The target was a restriction endonuclease from an unclassified Acinetobacter, possibly a single domain of it, with the sequence: MNTSLIEVKDQFEVKYAVIGTFNTSQHASNLSQINIKFITVDNENIRPSFDLNFHSLNTGKIYQLI

The starting antibody Fv, numbered sequentially along each chain, was: VH: QVHLVQSGSELKKPGASVKVSCKASGYTFTSFTLKWVRQAPGQGLEWMGWIRRDTGKPAYAQGFTGRFVFSLDTSVDTAFLEISSLKTEDTGIYYCATDLVTPSEDGDNFRKERAVWGRGTLVTVSS VL: QSVLTQPPSASGTPGQSVNISCSGSSSIIGFNDVYWYQQLPGTAPKLLIYRDDERASGVPDRFSGSKSDTSASLAISGLRSEDEADYYCATPDVSKQLGLFGGGTKLTVL

In silico complex, binder last:
């Protein structure tokens, strides 16, 4: 798994630099390159929802990729 | 409470247009992506796409990139689905939906993911 | 195949357990969280399971979810007549920034 700093914002338009953790796609038939597995905010690993948002269960904040 | 209130049923002829509304009540439009889902009679759910509240940019699933337009009016917390050049195969129920994280409805203090769905708008297209 | 595949129907009697399967590629099922929805006749879908195995608020513990690399399962124990509904699996496809629904399973309680 690869990590990098990424920029996100919450539902109040506040921006954060957070660590993204990414899967490398193992299927060559898809041009999918790097899939985000979760973001880490304040030691919470937040997996994407069906709406493709990152919903903190600890705080109730909703993060979106910029 | 967060609710999505959809406009009433529509009866249209082929070639017409329709505009379905989805009004948020409560604390919905400040923080989410709103998706649209179609269900043809007797069929399963089809994910049509979504619109981001913050940018107003839609994304459409394959098969919905032509005659289907998502839009927002944030001044009245309302999303719209417009379908042009209606065909009989567009007949179905159209849902708007979003995901939230809220306290449990069971009265405990744990936060859980929650889905909020409109009741659906029936669009009937017949000659 | 990139499509989520469900059996079109399932059945059981009150008190039994049933499992509803959802099959897909490892790049869809293995990489992404699986969601389960219940749709009672004439109603909007209702979220049952999120993040593969977490119950949504108000969902009884007789509903449970599980997942392997290419398959997900919704288990319903203590089957009741009110469980007669259509059931859909769903996943985000994060790589395409789109969602997917399975074809749905009609559960009949006999």

No binding was measured, and every structure and outcome described here is a prediction.

The first variant, heavy-chain S31Y, was predicted to leave binding about where it was. The serine in CDR-H1 had only grazed target Q11 and I62, and the tyrosine found no stable partner. The larger ring apparently offered nothing this edge of the site could use, and the starting design remained the running best.

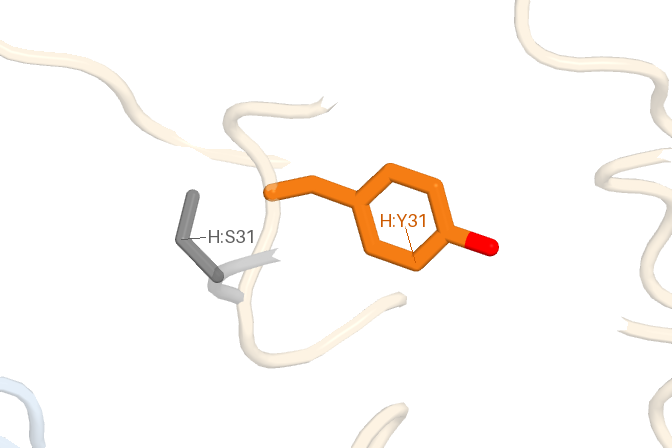
Heavy-chain S31Y, with the old binder overlaid on the new pose; close-ups show old side chains in gray, new ones in orange and target residues in blue, though none lies near enough to appear here. In every panel, a dashed line is a polar contact in that particular model; a bond that most other predictions lack is treated as absent in the text.

Heavy-chain D99F with E113Y, both in CDR-H3, yielded a binder expected to grip the target about as firmly as the running best. D99 had hydrogen-bonded to target D51 despite their like charges, whereas F99 merely brushed target F50 and H55. Y113 settled against target H55 and L57, more closely than the glutamate had engaged the surface. A gain may have offset a loss, and neither swap was kept.

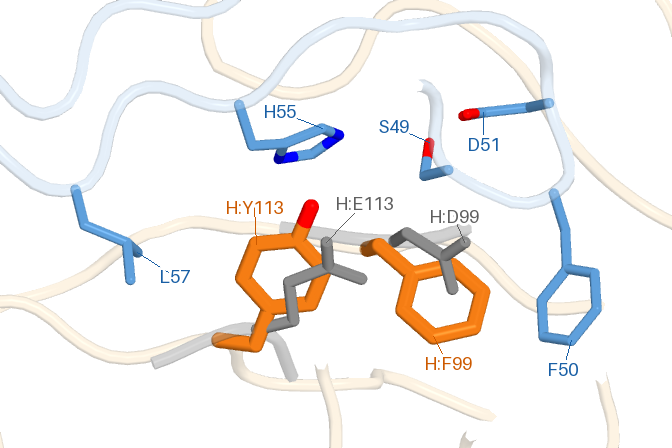
Heavy-chain D99F and E113Y beside target S49, F50, D51, H55 and L57.

According to the model, light-chain P92I with S95G probably did little to affinity. In CDR-L3, the proline had rested on target S49 and F50; the isoleucine lay against F50 and L52, and G95 made a backbone hydrogen bond with target I34. However, the salt bridge between heavy-chain K35 and target D51 disappeared. Contacts seemed to have been exchanged without net gain, and the running best stood.

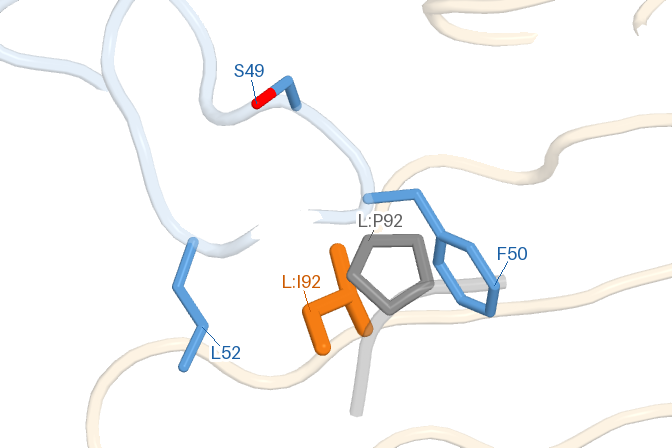
Light-chain P92I with target S49, F50 and L52.

The model suggested that light-chain S26Q with P92F hindered recognition of the target. S26, in CDR-L1, had made no lasting contact, while P92 bordered target F50. The variant could not be placed reliably, so its contacts offered no explanation. A phenyl ring may have crowded a space that accepted isoleucine, but the swaps were not separated, and both were dropped.

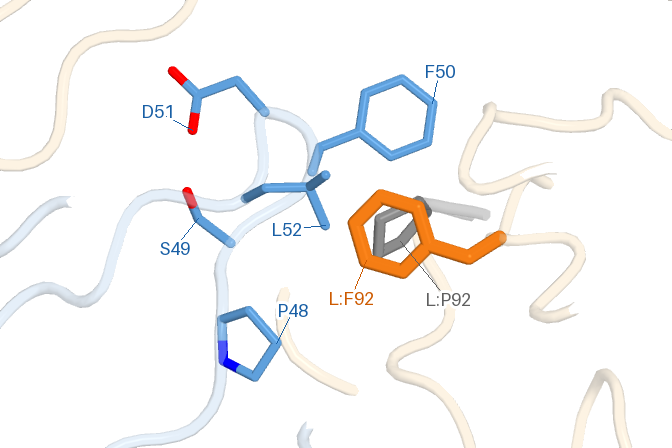
Light-chain P92F near target P48, S49, F50, D51 and L52.

For heavy-chain L100F with light-chain A90S, predicted affinity was lower than that of the running best. L100, in CDR-H3, had lightly touched target H55, and A90, in CDR-L3, had lain against target F50. This pose was also uncertain. A hydroxyl beside the target's ring or extra bulk in CDR-H3 could have been responsible, and the pair was discarded.

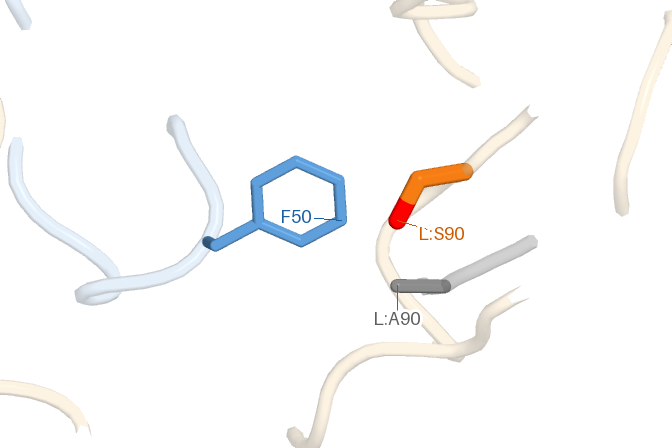
Light-chain A90S next to target F50.

The modelled effect of heavy-chain S31N with W50F was improved engagement of the target. Where serine had hardly reached the surface, N31 hydrogen-bonded to target Q64 and the backbone of D10 and I62, and nestled against Q11. An amide can both donate and accept hydrogen bonds, which plausibly suited this polar patch better than short serine or bulky tyrosine. In CDR-H2, the phenylalanine met target L52 more fully than the tryptophan had. Although some polar contacts to target D51 were lost, the pair became the running best.

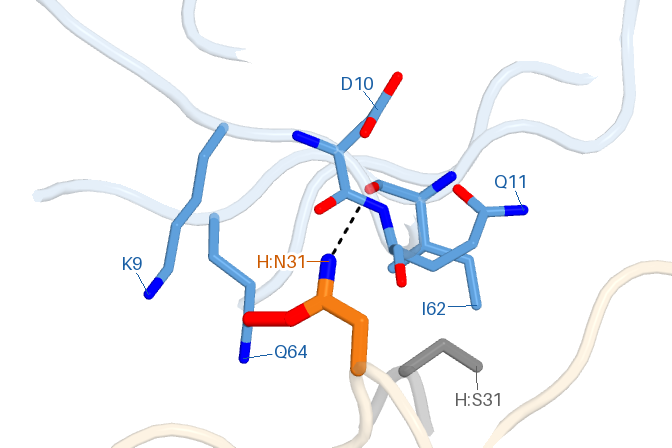
Heavy-chain S31N among target K9, D10, Q11, I62 and Q64.

Heavy-chain R111F with E113Y came next, and tended to improve predicted binding. F111 gave up the arginine's hydrogen bond to the backbone of target N58, but kept the main-chain bond with L57 and spread across L57, N58, T59 and G60. Y113 lay against target S49 and H55, where the glutamate had contributed little. Rings probably suited this largely uncharged surface better than charged side chains did. Both swaps were carried forward, with their separate shares unresolved.

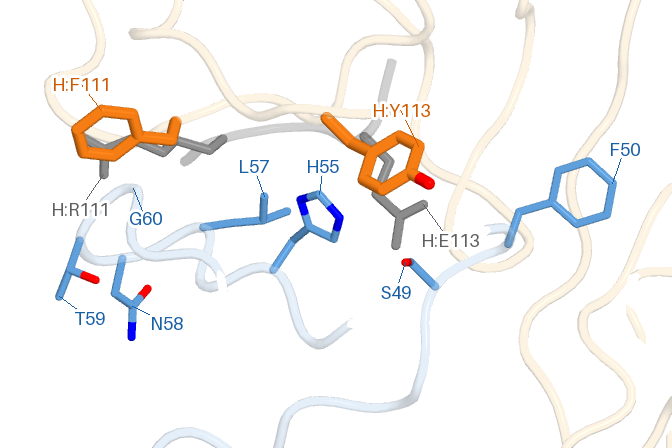
Heavy-chain R111F and E113Y along target S49, F50, H55 and L57 to G60.

Heavy-chain D99F alone yielded a binder expected to grip the target far less firmly than the running best. The aspartate had sat against target D51; the phenylalanine turned to target S49 and F50, while heavy-chain K35 lost contact with F50 and Y113 with S49. Removing a like-charge pairing might seem attractive, but the ring appeared to disturb its neighbours. Its earlier tolerance, alongside E113Y in the starting design, did not carry over, and D99 stayed.

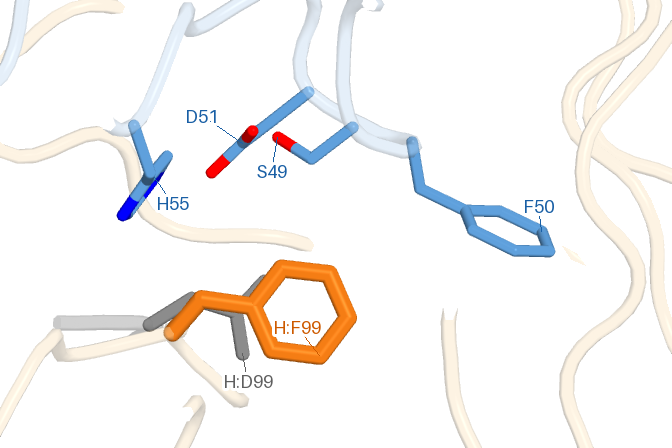
Heavy-chain D99F with target S49, F50, D51 and H55.

According to the model, heavy-chain F110G with light-chain A90W probably lowered affinity sharply. F110 had only skimmed target L57 and N58, and glycine still skimmed L57. W90 touched target F50 as the alanine had, but heavy-chain D99 and V101 lost contact with target D51 and G60, respectively. Tryptophan may have overfilled the pocket, or glycine may have loosened CDR-H3. Neither was retained.

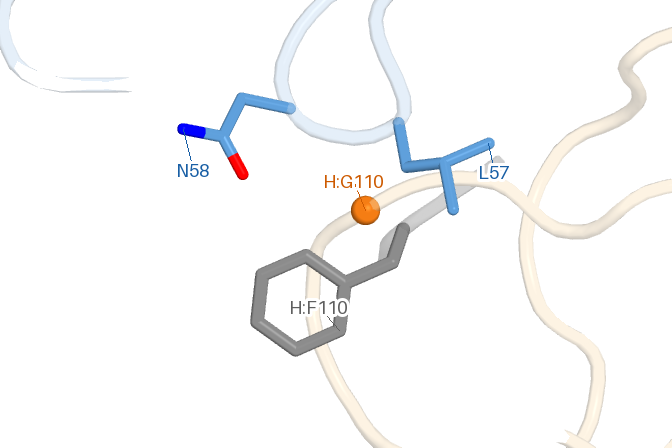
Heavy-chain F110G near target L57 and N58.

The model suggested that light-chain F31E enhanced recognition of the target. The CDR-L1 phenylalanine had leaned on target N23, I36 and K37, whereas the glutamate left them and hydrogen-bonded through its backbone to target R47. An acidic residue may have suited the neighbourhood of that arginine, although no salt bridge appeared and the contacts explained the gain only in part. This variant became the running best.

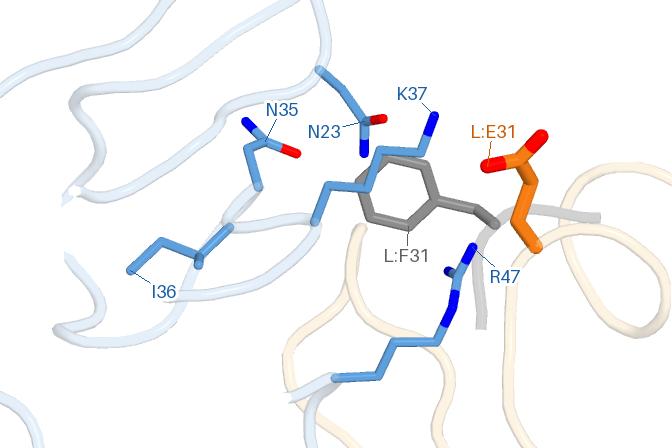
Light-chain F31E with target N23, N35, I36, K37 and R47.

For heavy-chain N31S with F50W, which restored the starting residues, predicted affinity was lower than that of the running best. Serine lost the asparagine's hydrogen bonds to target D10, Q11, I62 and Q64, while tryptophan still met target L52. This pointed to position 31 as the likelier cause, though the swaps had again been made together. Heavy-chain N31 and F50 were kept.

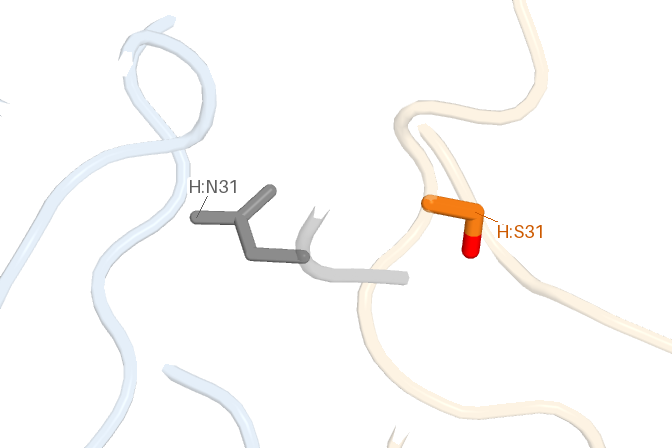
Heavy-chain N31S, with the old binder overlaid on the new pose and no target residue near enough to be drawn.

The modelled effect of heavy-chain V101D was greatly reduced engagement. This CDR-H3 valine had fitted against target H55, G60 and I62, but the aspartate only grazed G60, K61 and I62, and heavy-chain D99 lost its hold on target D51. A carboxylate is costly to strip of water and was probably a poor substitute for a small hydrophobic group here. The valine stayed.

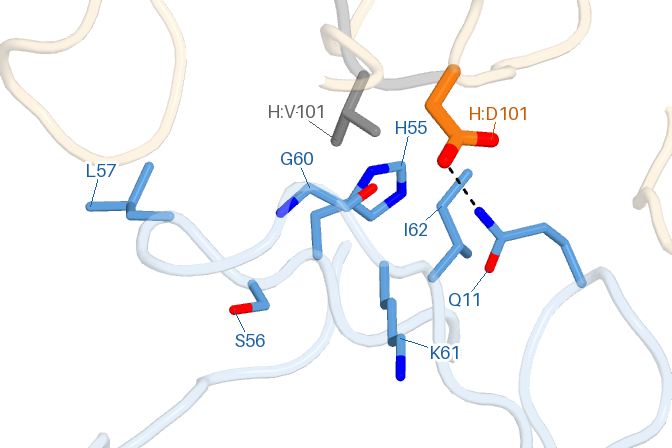
Heavy-chain V101D with target Q11, H55 to L57 and G60 to I62.

Heavy-chain K112E followed, and tended to leave predicted binding unchanged. Lysine and glutamate alike made only glancing contact with target L57, although light-chain Y50 lost touch with that leucine. Indifference to a charge reversal suggested that this CDR-H3 side chain mostly faced solvent. The running best was unchanged.

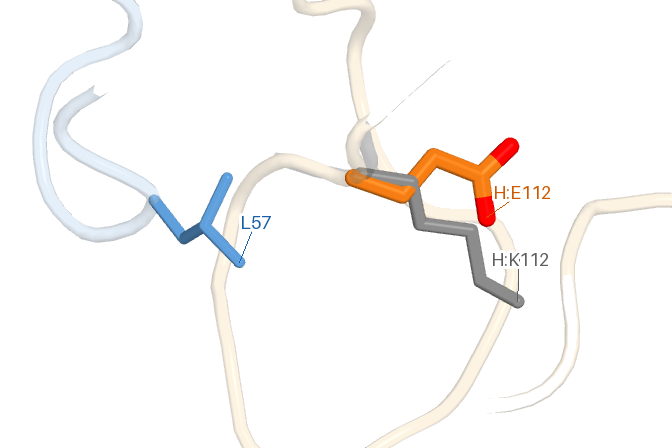
Heavy-chain K112E beside target L57.

Heavy-chain V101D with light-chain L98R yielded a binder expected to grip the target less firmly than the running best. D101 hydrogen-bonded to target Q11 and touched I62, but abandoned H55 and G60, and heavy-chain F110 lost its backbone bond with target L57. In CDR-L3, R98 found no partner where leucine had brushed target L52. The new polar contact apparently could not replace the valine's fit, and the variant was set aside.

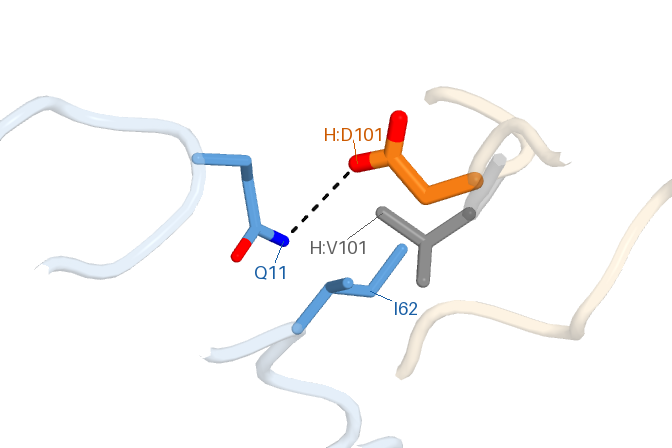
Heavy-chain V101D near target Q11 and I62, with the old binder overlaid on the new pose.

According to the model, heavy-chain D99F with V101D probably lowered affinity. F99 gave up the backbone hydrogen bond to target D51 and scarcely reached H55, while D101 kept only I62 of the valine's partners. Heavy-chain T33 also exchanged its bonds to target N53 and Q64 for one to D51. The penalty was milder than for either swap alone, which the contacts did not explain, and the pair was rejected.

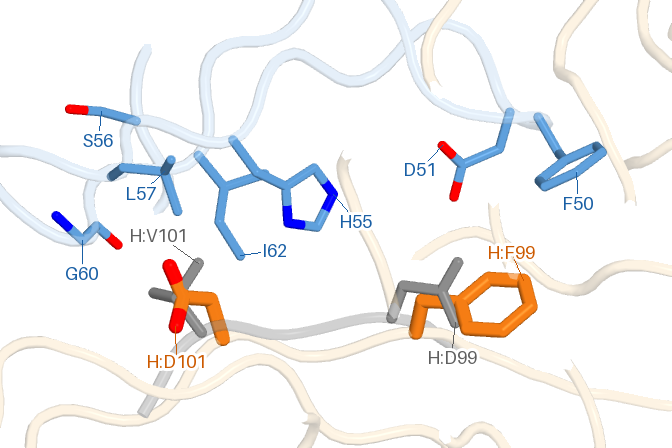
Heavy-chain D99F and V101D with target F50, D51, H55, L57, G60 and I62.

The model suggested that light-chain T91S with G99K severely hindered recognition of the target. Both original CDR-L3 residues had lain at the fringe of target F50. S91 withdrew, K99 pressed against the ring, and heavy-chain K35 lost its salt bridge with target D51. A long, charged side chain may have intruded on the aromatic pocket, though the serine could have contributed. Both swaps were dropped.

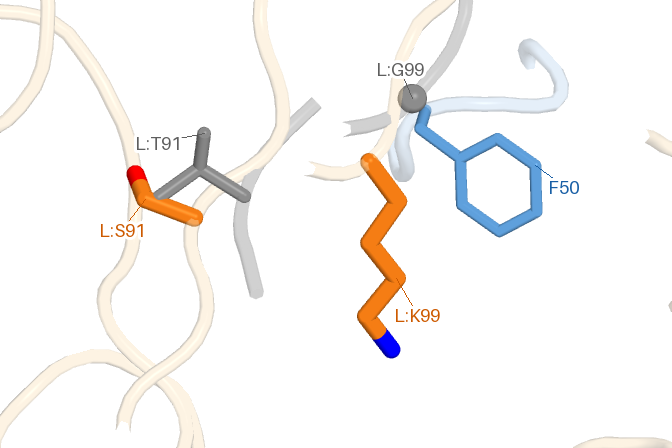
Light-chain T91S and G99K around target F50.

For heavy-chain Y113G with light-chain Y50H, predicted affinity was lower than that of the running best. Glycine surrendered the tyrosine's contacts with target S49 and H55 and its hydrogen bond to the backbone of target F50. The framework histidine still met target L57, as its predecessor had. The missing ring at 113 was therefore the more plausible cause, though it was not isolated, and both tyrosines stayed.

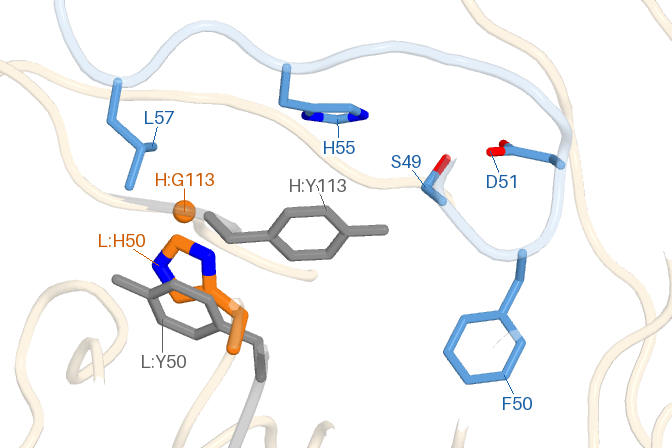
Heavy-chain Y113G and light-chain Y50H with target S49, F50, D51, H55 and L57.

The modelled effect of heavy-chain D99F, now in the design carrying light-chain E31, was greatly reduced engagement. The phenylalanine lay against target H55 and forfeited the backbone hydrogen bond to target D51. Heavy-chain K35 again lost target F50, and Y113 lost both its contact with target S49 and its bond to the F50 backbone. The ring once more seemed to unsettle its neighbours, and the swap was discarded.

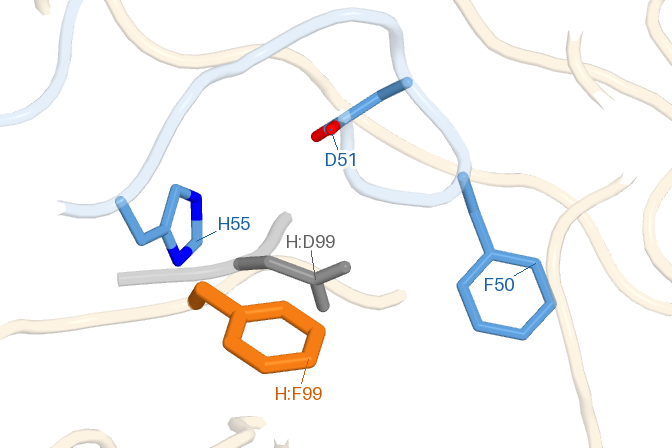
Heavy-chain D99F beside target F50, D51 and H55.

The best design overall thus carried heavy-chain S31N, W50F, R111F and E113Y with light-chain F31E. It was predicted to bind far better than the starting design, with moderate confidence in the modelled interface. Its sequence was: VH: QVHLVQSGSELKKPGASVKVSCKASGYTFTNFTLKWVRQAPGQGLEWMGFIRRDTGKPAYAQGFTGRFVFSLDTSVDTAFLEISSLKTEDTGIYYCATDLVTPSEDGDNFFKYRAVWGRGTLVTVSS VL: QSVLTQPPSASGTPGQSVNISCSGSSSIIGENDVYWYQQLPGTAPKLLIYRDDERASGVPDRFSGSKSDTSASLAISGLRSEDEADYYCATPDVSKQLGLFGGGTKLTVL

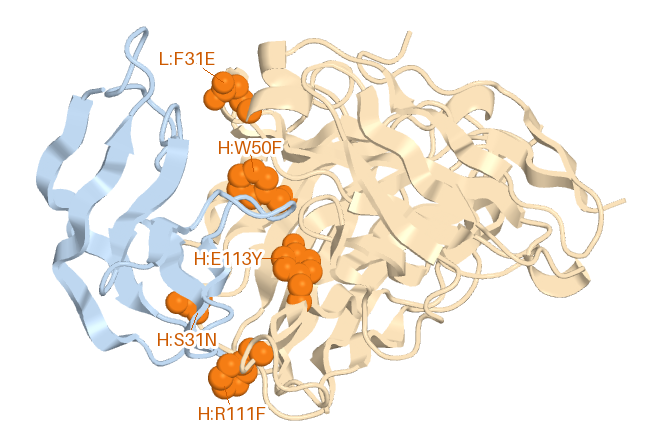
The whole final complex, with the target in pale blue, the binder in pale orange and the side chains that differ from the start as orange spheres.

Taken together, the predictions favored a snug, largely aromatic pocket for target F50, lined by heavy-chain K35 and W47 and light-chain Y35, Y37, A90 and F101. Beside it, target D51 was met by heavy-chain K35 and D99, and target L52 by heavy-chain F50. The stretch from target H55 to I62 was best served by a small hydrophobic residue at heavy-chain 101 and aromatic rings at 111 and 113. The polar patch around target Q11 and Q64 favored an amide at heavy-chain 31, while light-chain 31, near target R47, favored glutamate over phenylalanine. Of the retained swaps, only that last one was tested alone.

The predictions argued most clearly against aspartate at heavy-chain 101 and, in the improved designs, phenylalanine at heavy-chain 99, despite the like charges of D99 and target D51. On the weaker evidence of paired swaps, they also disfavored bulky or polar additions around target F50, namely tryptophan or serine at light-chain 90, phenylalanine at 92 and lysine at 99, as well as glycine in place of the rings at heavy-chain 110 and 113.